Our target was the protein component of ribonuclease P from Nitrosomonadales: MTGYGFPGRYKLKKTDEFSSVFSFRRRIFGNRLAMYYKPNSLGHPRLGIVVSKKTVRRAVARNYMRRVLREWFRLNREKLGGLDVVVRAQKAFVRAEFHQVQEELLQFLNRLQQEFARAQEKQALEKTDGARADLAD

We began with this 85-residue minibinder: EITIFSFLGNDDERILKFLEVAKYFEENLDEDDDNYEEEFESVTLKKVGMTEKEYDKLEDFYADKGMELHAISYEDLLEQYEKSQ

Computed backbone of the complex, before any changes:
């Protein structure tokens, strides 16, 4: 038995958790994958994966795709901050497409980090509007 | 509203067997294992006495919510069942 699964604290496991992320309506679409996300108050990210039989018929393909997504999350967990993230497969991908999938996931990560950086910059600017006028003396 | 247990005919014996399967898998098996999904389905069909058609409908119910049936926690399933009482 290998303990390579996520610790439970990093996984979305409840129906209301998934529903909460989807209803937040923050999403990034790629060619093979879609990412939905919502800030949480846990101080660490959580991942939900959706690779349905309707989208990907073969279990072997679904298992491969989930392993790719879990490994990506594990390696990039610290960059995801306090987000609940659901990654949904829009179509199957195979081993030959691994590089293209990693490029999609990198674009998602860059987009999330850009949105986080803009939010931090906006928050800092709002806090310093009045104080900045005073300090510019 | 239709609960996930209506797909089991709201039969408490079948529902409790399903919960037992979910608990066993969560406590004893690695959900990241390649065989986890297929083993979960196989054991559920056998232990609960669920047909493939019933199982597929239950999977579709969760898929419409953007979730995978075999990934939902035992605690969540138990909570839903207790609320349906």

The site was rich in positive charge, from target K11, K13, K14, K53 and K54 in loops to R62, R66, R67 and R70 on a helix. The binder met it largely with acidic side chains, while a binder loop carrying M67, E68 and I72 lay against target T15, F18, V50 and V51. All structures and binding changes here came from computational prediction, and none was measured. Each mutant was built on, and compared with, the best design so far, which we'll call the reference.

## Mutant 1: D60Q and A71E

Together, D60Q and A71E were predicted to weaken binding. On binder helix 4, Q60 exchanged packing and a salt bridge with target K54 for a hydrogen bond. In the loop, E71 gained salt bridges to target R66 and R70, but binder D32 lost its bridge to target K11. The new charge pairs apparently did not cover the losses.

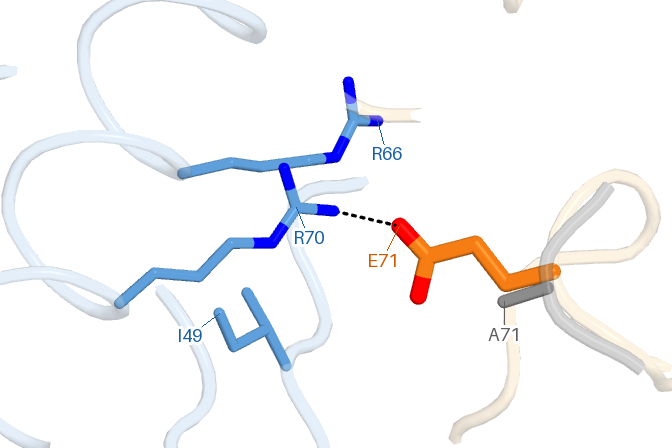
Binder mutation A71E near target I49, R66 and R70, with the old side chain gray, the new one orange and target residues blue. Only one of the repeated predictions is pictured each time, with dashes for its possible hydrogen bonds; the text follows the consensus of the predictions, so the two can differ.

## Mutant 2: E68H and A71E

Pairing E68H with A71E was computed to be highly unfavorable, and the binder could not be placed reliably. Binder E68 had rested against target V50 and V51, hydrogen-bonded to the V51 backbone and paired with R66. Histidine, lacking the negative charge, probably could not do all that.

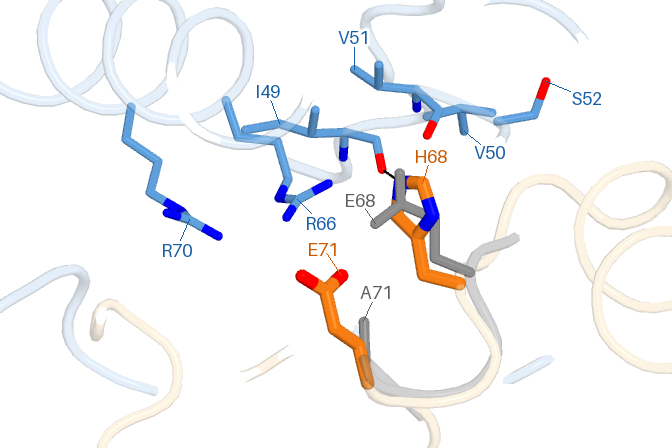
E68H and A71E beside target I49, V50, V51, S52, R66 and R70.

## Mutant 3: N28D and Q80L

With N28D and Q80L, predicted binding weakened sharply. Binder N28, on helix 2, had made no lasting contact, and Q80, on helix 5, had only grazed target T15. No dependable complex emerged, and those sparse contacts do not tell us why.

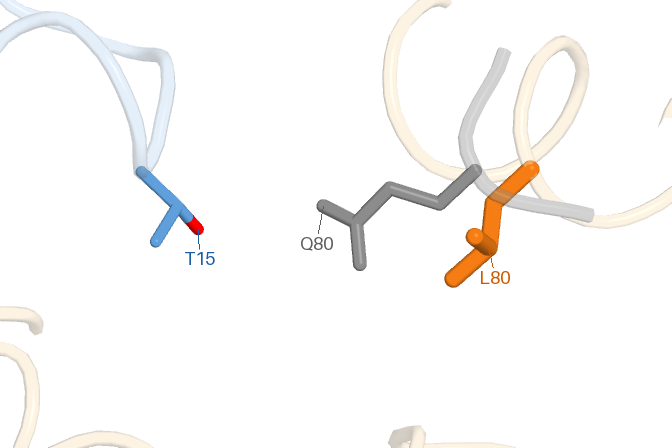
Q80L next to target T15.

## Mutant 4: I2K and D76S

I2K and D76S were predicted to strengthen binding greatly, and this mutant became the reference. Binder position 2 had no stable contact before or after. On helix 5, S76 did what aspartate had done, packing against target K14 and hydrogen-bonding to T15 and its backbone, while binder Y62 stopped packing against T15. A small, neutral hydroxyl may fit there more comfortably, though neither mutation was tested alone.

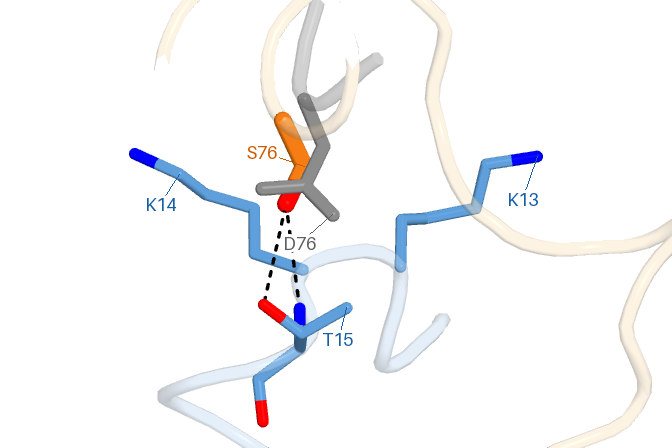
D76S beside target K13, K14 and T15.

## Mutant 5: S73E and S76D

Adding S73E while restoring aspartate through S76D was computed to be strongly unfavorable. Both positions kept their contacts along target K13 to T15. Elsewhere, binder E31 lost a salt bridge to target K13 and binder Q80 a hydrogen bond to T15, so the cost may have been indirect.

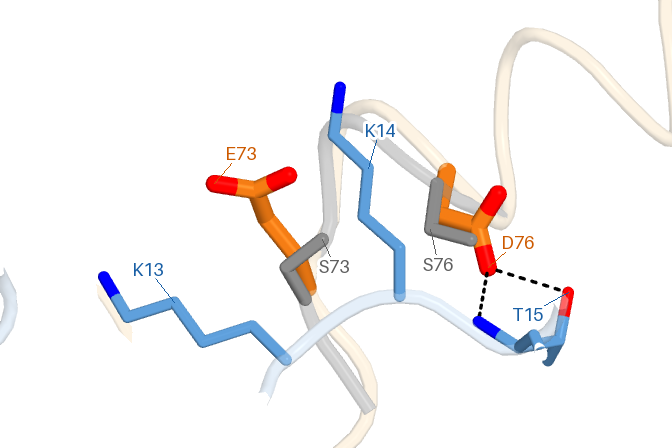
S76D and S73E alongside target K13, K14 and T15.

## Mutant 6: D30S and E68I

D30S with E68I was predicted to weaken binding severely, leaving the binder's position uncertain. Binder D30 had merely brushed target T2. Isoleucine at 68 might suit target I49 and V50, but its side chain could neither bond to the V51 backbone nor pair with R66, making it the likelier culprit.

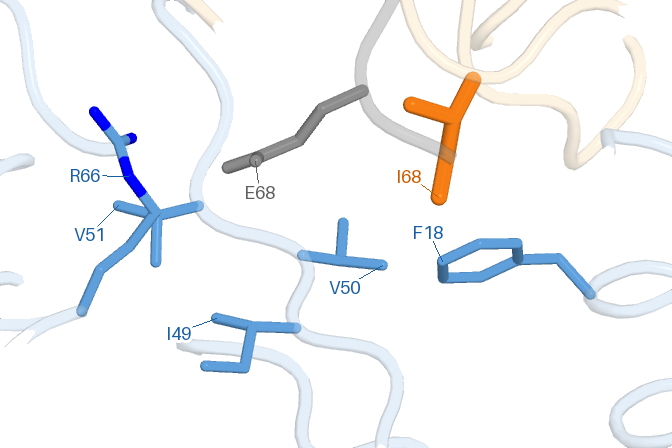
E68I among target F18, I49, V50, V51 and R66.

## Mutant 7: G66Y and M67F

The aromatic pair G66Y and M67F was computed to be very unfavorable. In the binder loop, F67 kept methionine's packing against target T15 and F18, and Y66 reached target S19, but binder D32 lost a backbone hydrogen bond to target R70. Perhaps the extra bulk shifted how the binder sat.

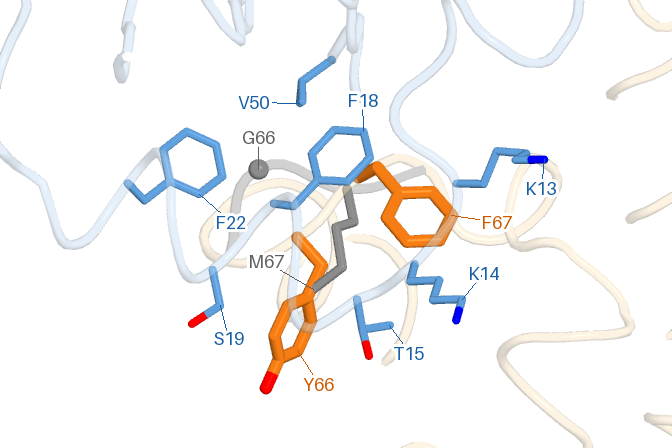
G66Y and M67F near target T15, F18, S19 and F22.

## Mutant 8: D34S and S76E

For D34S and S76E, the prediction was much weaker binding, with no trustworthy arrangement of the complex. Serine could not reproduce the salt bridge from binder loop residue D34 to target R67, and glutamate may have been too long for the hydrogen bonds S76 had made with target T15.

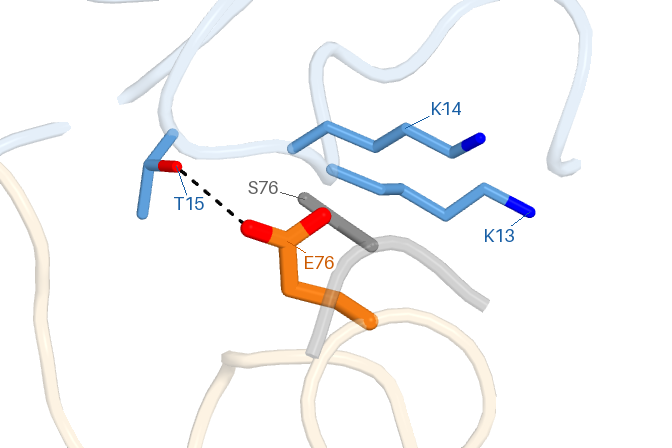
S76E beside target K13, K14 and T15.

## Mutant 9: A63N and Q80E

A63N with Q80E was computed to be favorable, and both were carried into the reference. On binder helix 4, N63 kept the backbone hydrogen bond to target R88 and added packing against target V50 and S52. Binder E80 gave up glutamine's hydrogen bond to target T15. Asparagine plausibly filled space that alanine left open, although the two effects were not separated.

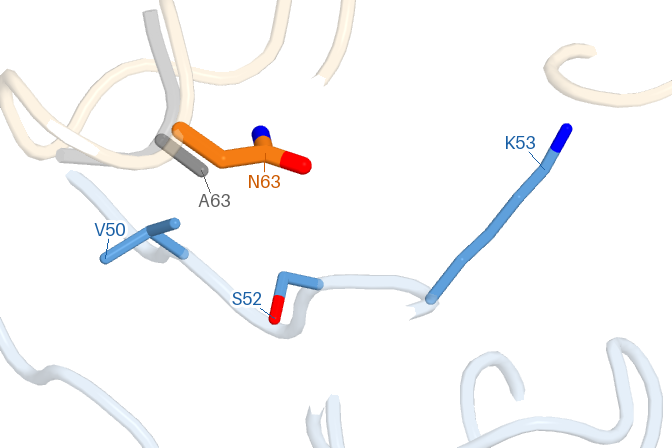
A63N near target V50, S52 and K53.

## Mutant 10: D34S and I72E

D34S, now with I72E, was predicted to weaken binding substantially. Binder S34 kept its backbone hydrogen bond to target N63, but lost the packing there and the salt bridge to target R67. Binder E72 only skimmed target T15, where isoleucine had packed. Binder E31 and D32 also lost salt bridges, and new packing by Y62 and M67 apparently could not compensate.

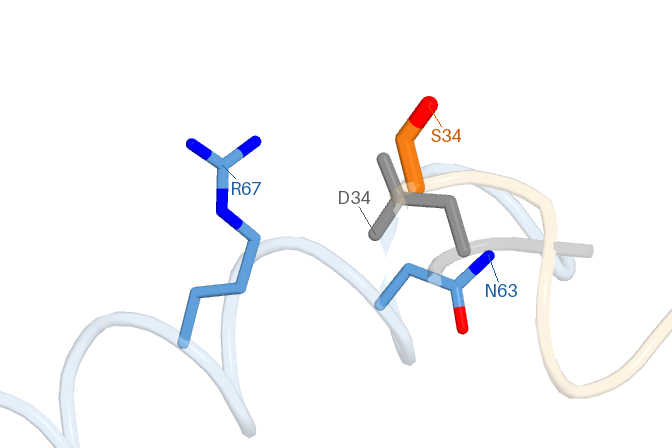
D34S beside target N63 and R67.

## Mutant 11: S76Y and E79F

On helix 5, S76Y and E79F were computed to be highly unfavorable, and no reliable binding mode was found. Binder E79 had hardly touched target K14, whereas S76 had sat closely against K14 and T15. A tyrosine ring may simply have been too large for that spot.

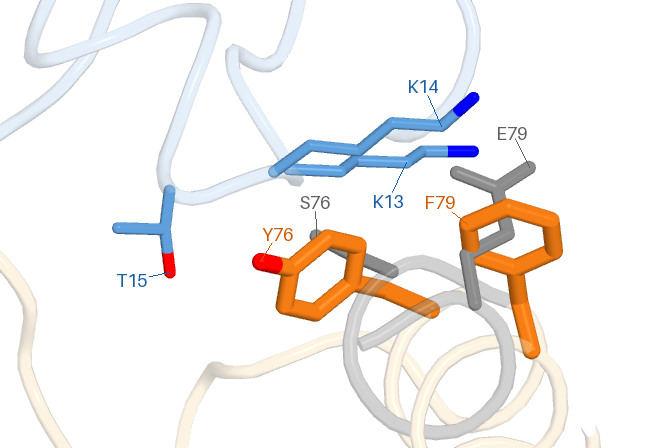
S76Y and E79F near target K13, K14 and T15.

## Mutant 12: N63E and E68D

Predicted binding fell steeply with N63E and E68D. Binder D68 still paired with target R66, but lost the packing against I49 and V50 and the bond to the V51 backbone, suggesting that reach matters as well as charge. Binder E63 meanwhile engaged target S52 and K54 and let go of V50 and R88.

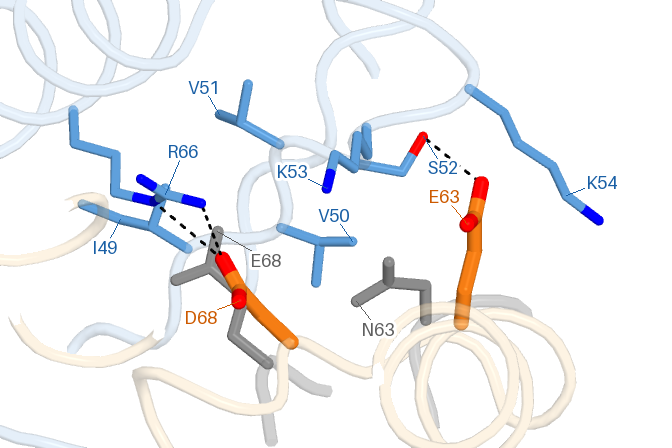
E68D and N63E with target I49 through K54 and R66.

## Mutant 13: N63I and S73D

N63I plus S73D was computed to be strongly unfavorable. Binder I63 preserved asparagine's contacts, but in the loop D73 lost the backbone-to-backbone hydrogen bond with target K13, and binder E31 lost its salt bridge to that lysine. An added acid near a lysine was seemingly no substitute for the right loop geometry.

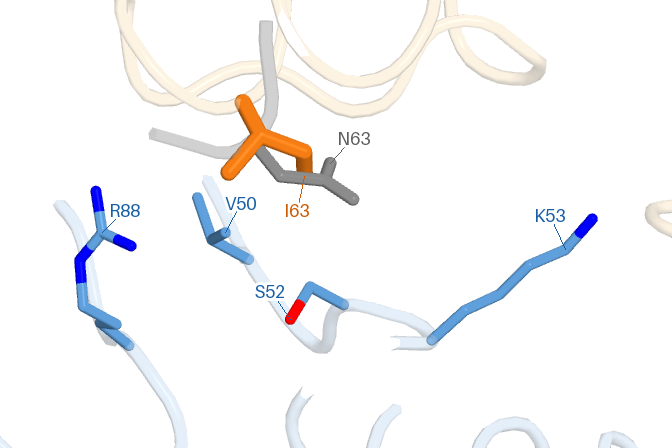
N63I among target V50, S52, K53 and R88.

## Mutant 14: N63M and G66E

N63M and G66E were predicted to weaken binding greatly. Binder E66 gained packing against target F22 and a salt bridge to R88, but M63 lost its backbone bond to that arginine. Binder D56 and D60 also lost contacts with target K53 and K54, respectively, hinting that helix 4 had shifted.

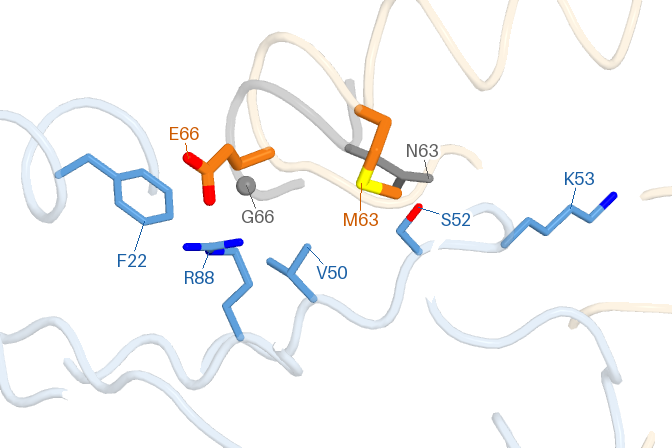
G66E and N63M near target F22, V50, S52, K53 and R88.

## Mutant 15: D56M and I72M

Introducing methionines through D56M and I72M was computed to be unfavorable. On binder helix 4, M56 forfeited the salt bridge to target K53. M72, though still hydrophobic, only brushed target T15, and nearby binder S73 and S76 lost hydrogen bonds to target K13 and T15, respectively.

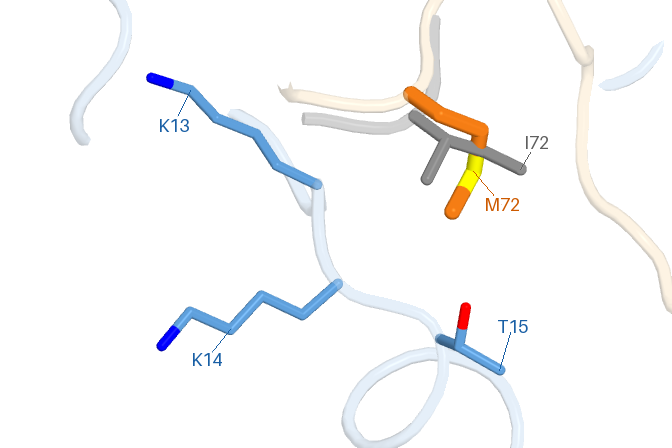
I72M beside target K13, K14 and T15.

## Mutant 16: M67N and E75F

With M67N and E75F, binding was predicted to be far weaker, and the binder's placement became uncertain. Binder M67 had lain against target T15 and F18, while E75 had paired with target K14. Putting a polar group at the packing site and an uncharged ring by the lysine probably suited neither.

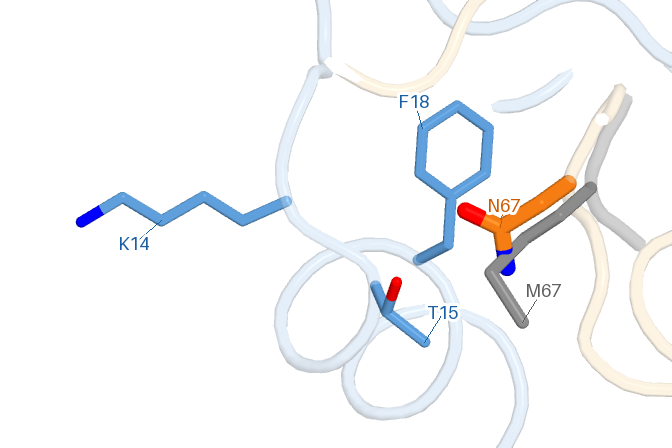
M67N near target K14, T15 and F18.

## Mutant 17: K65L and I72V

K65L with I72V was computed to be very unfavorable. Binder position 65, on helix 4, made only glancing contact either way. The shorter V72 lost isoleucine's packing against target T15, and binder D64 lost its backbone bond to target R88. Even a conservative trim may have mattered, though it was not tested alone.

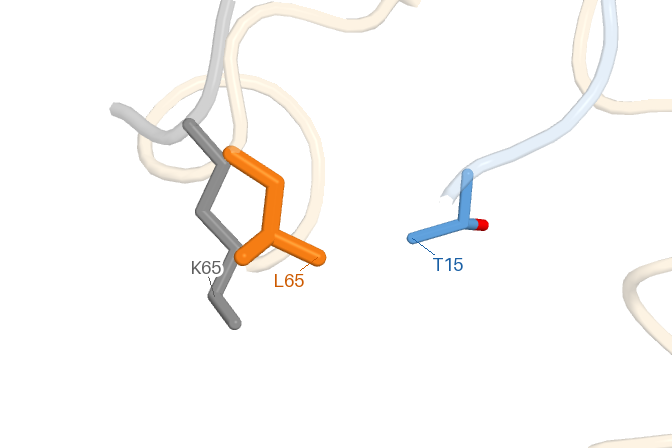
K65L with target T15.

## What the target asked of a binder

The best design was mutant 9, which carried I2K, A63N, D76S and Q80E and was predicted to bind far more strongly than the starting design: EKTIFSFLGNDDERILKFLEVAKYFEENLDEDDDNYEEEFESVTLKKVGMTEKEYDKLEDFYNDKGMELHAISYESLLEEYEKSQ

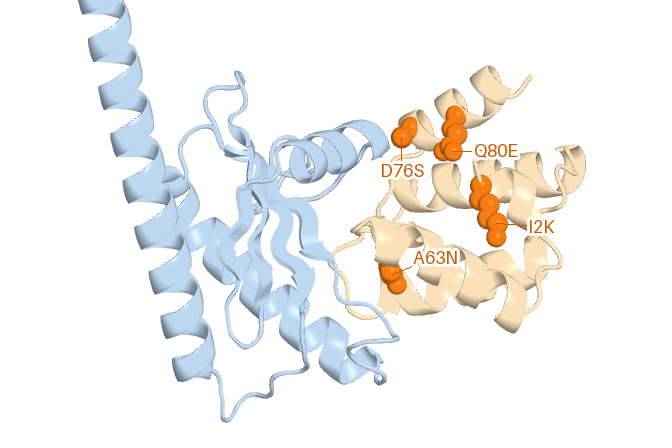
The final complex, with the target pale blue, the binder pale orange and side chains that differ from the start as orange spheres.

So what should we take away? The predictions favored a binder with well-placed acids. Binder E31 and D32 served target K11, K13 and R70; binder D34 and E37 served target R62, R66 and R67; binder E41, D56, E59 and D64 served target K53 and K54; and binder E75 met target K14.

They also favored a closely fitted binder loop: methionine at 67 and isoleucine at 72 for packing around target T15, serine at 73 for backbone pairing with target K13, and glutamate at 68, long enough to reach both target R66 and the V51 backbone. On either side, modest neutral polar residues fared best, with asparagine at binder position 63 and serine at 76.

Because mutations came in pairs, these preferences remain inferences. With that caution, the predictions argued against removing established salt bridges, replacing binder G66 with a large residue, enlarging S76, or altering E68 or I72. Nor did they reliably reward extra negative charge: even on this basic surface, they favored side chains that also fit.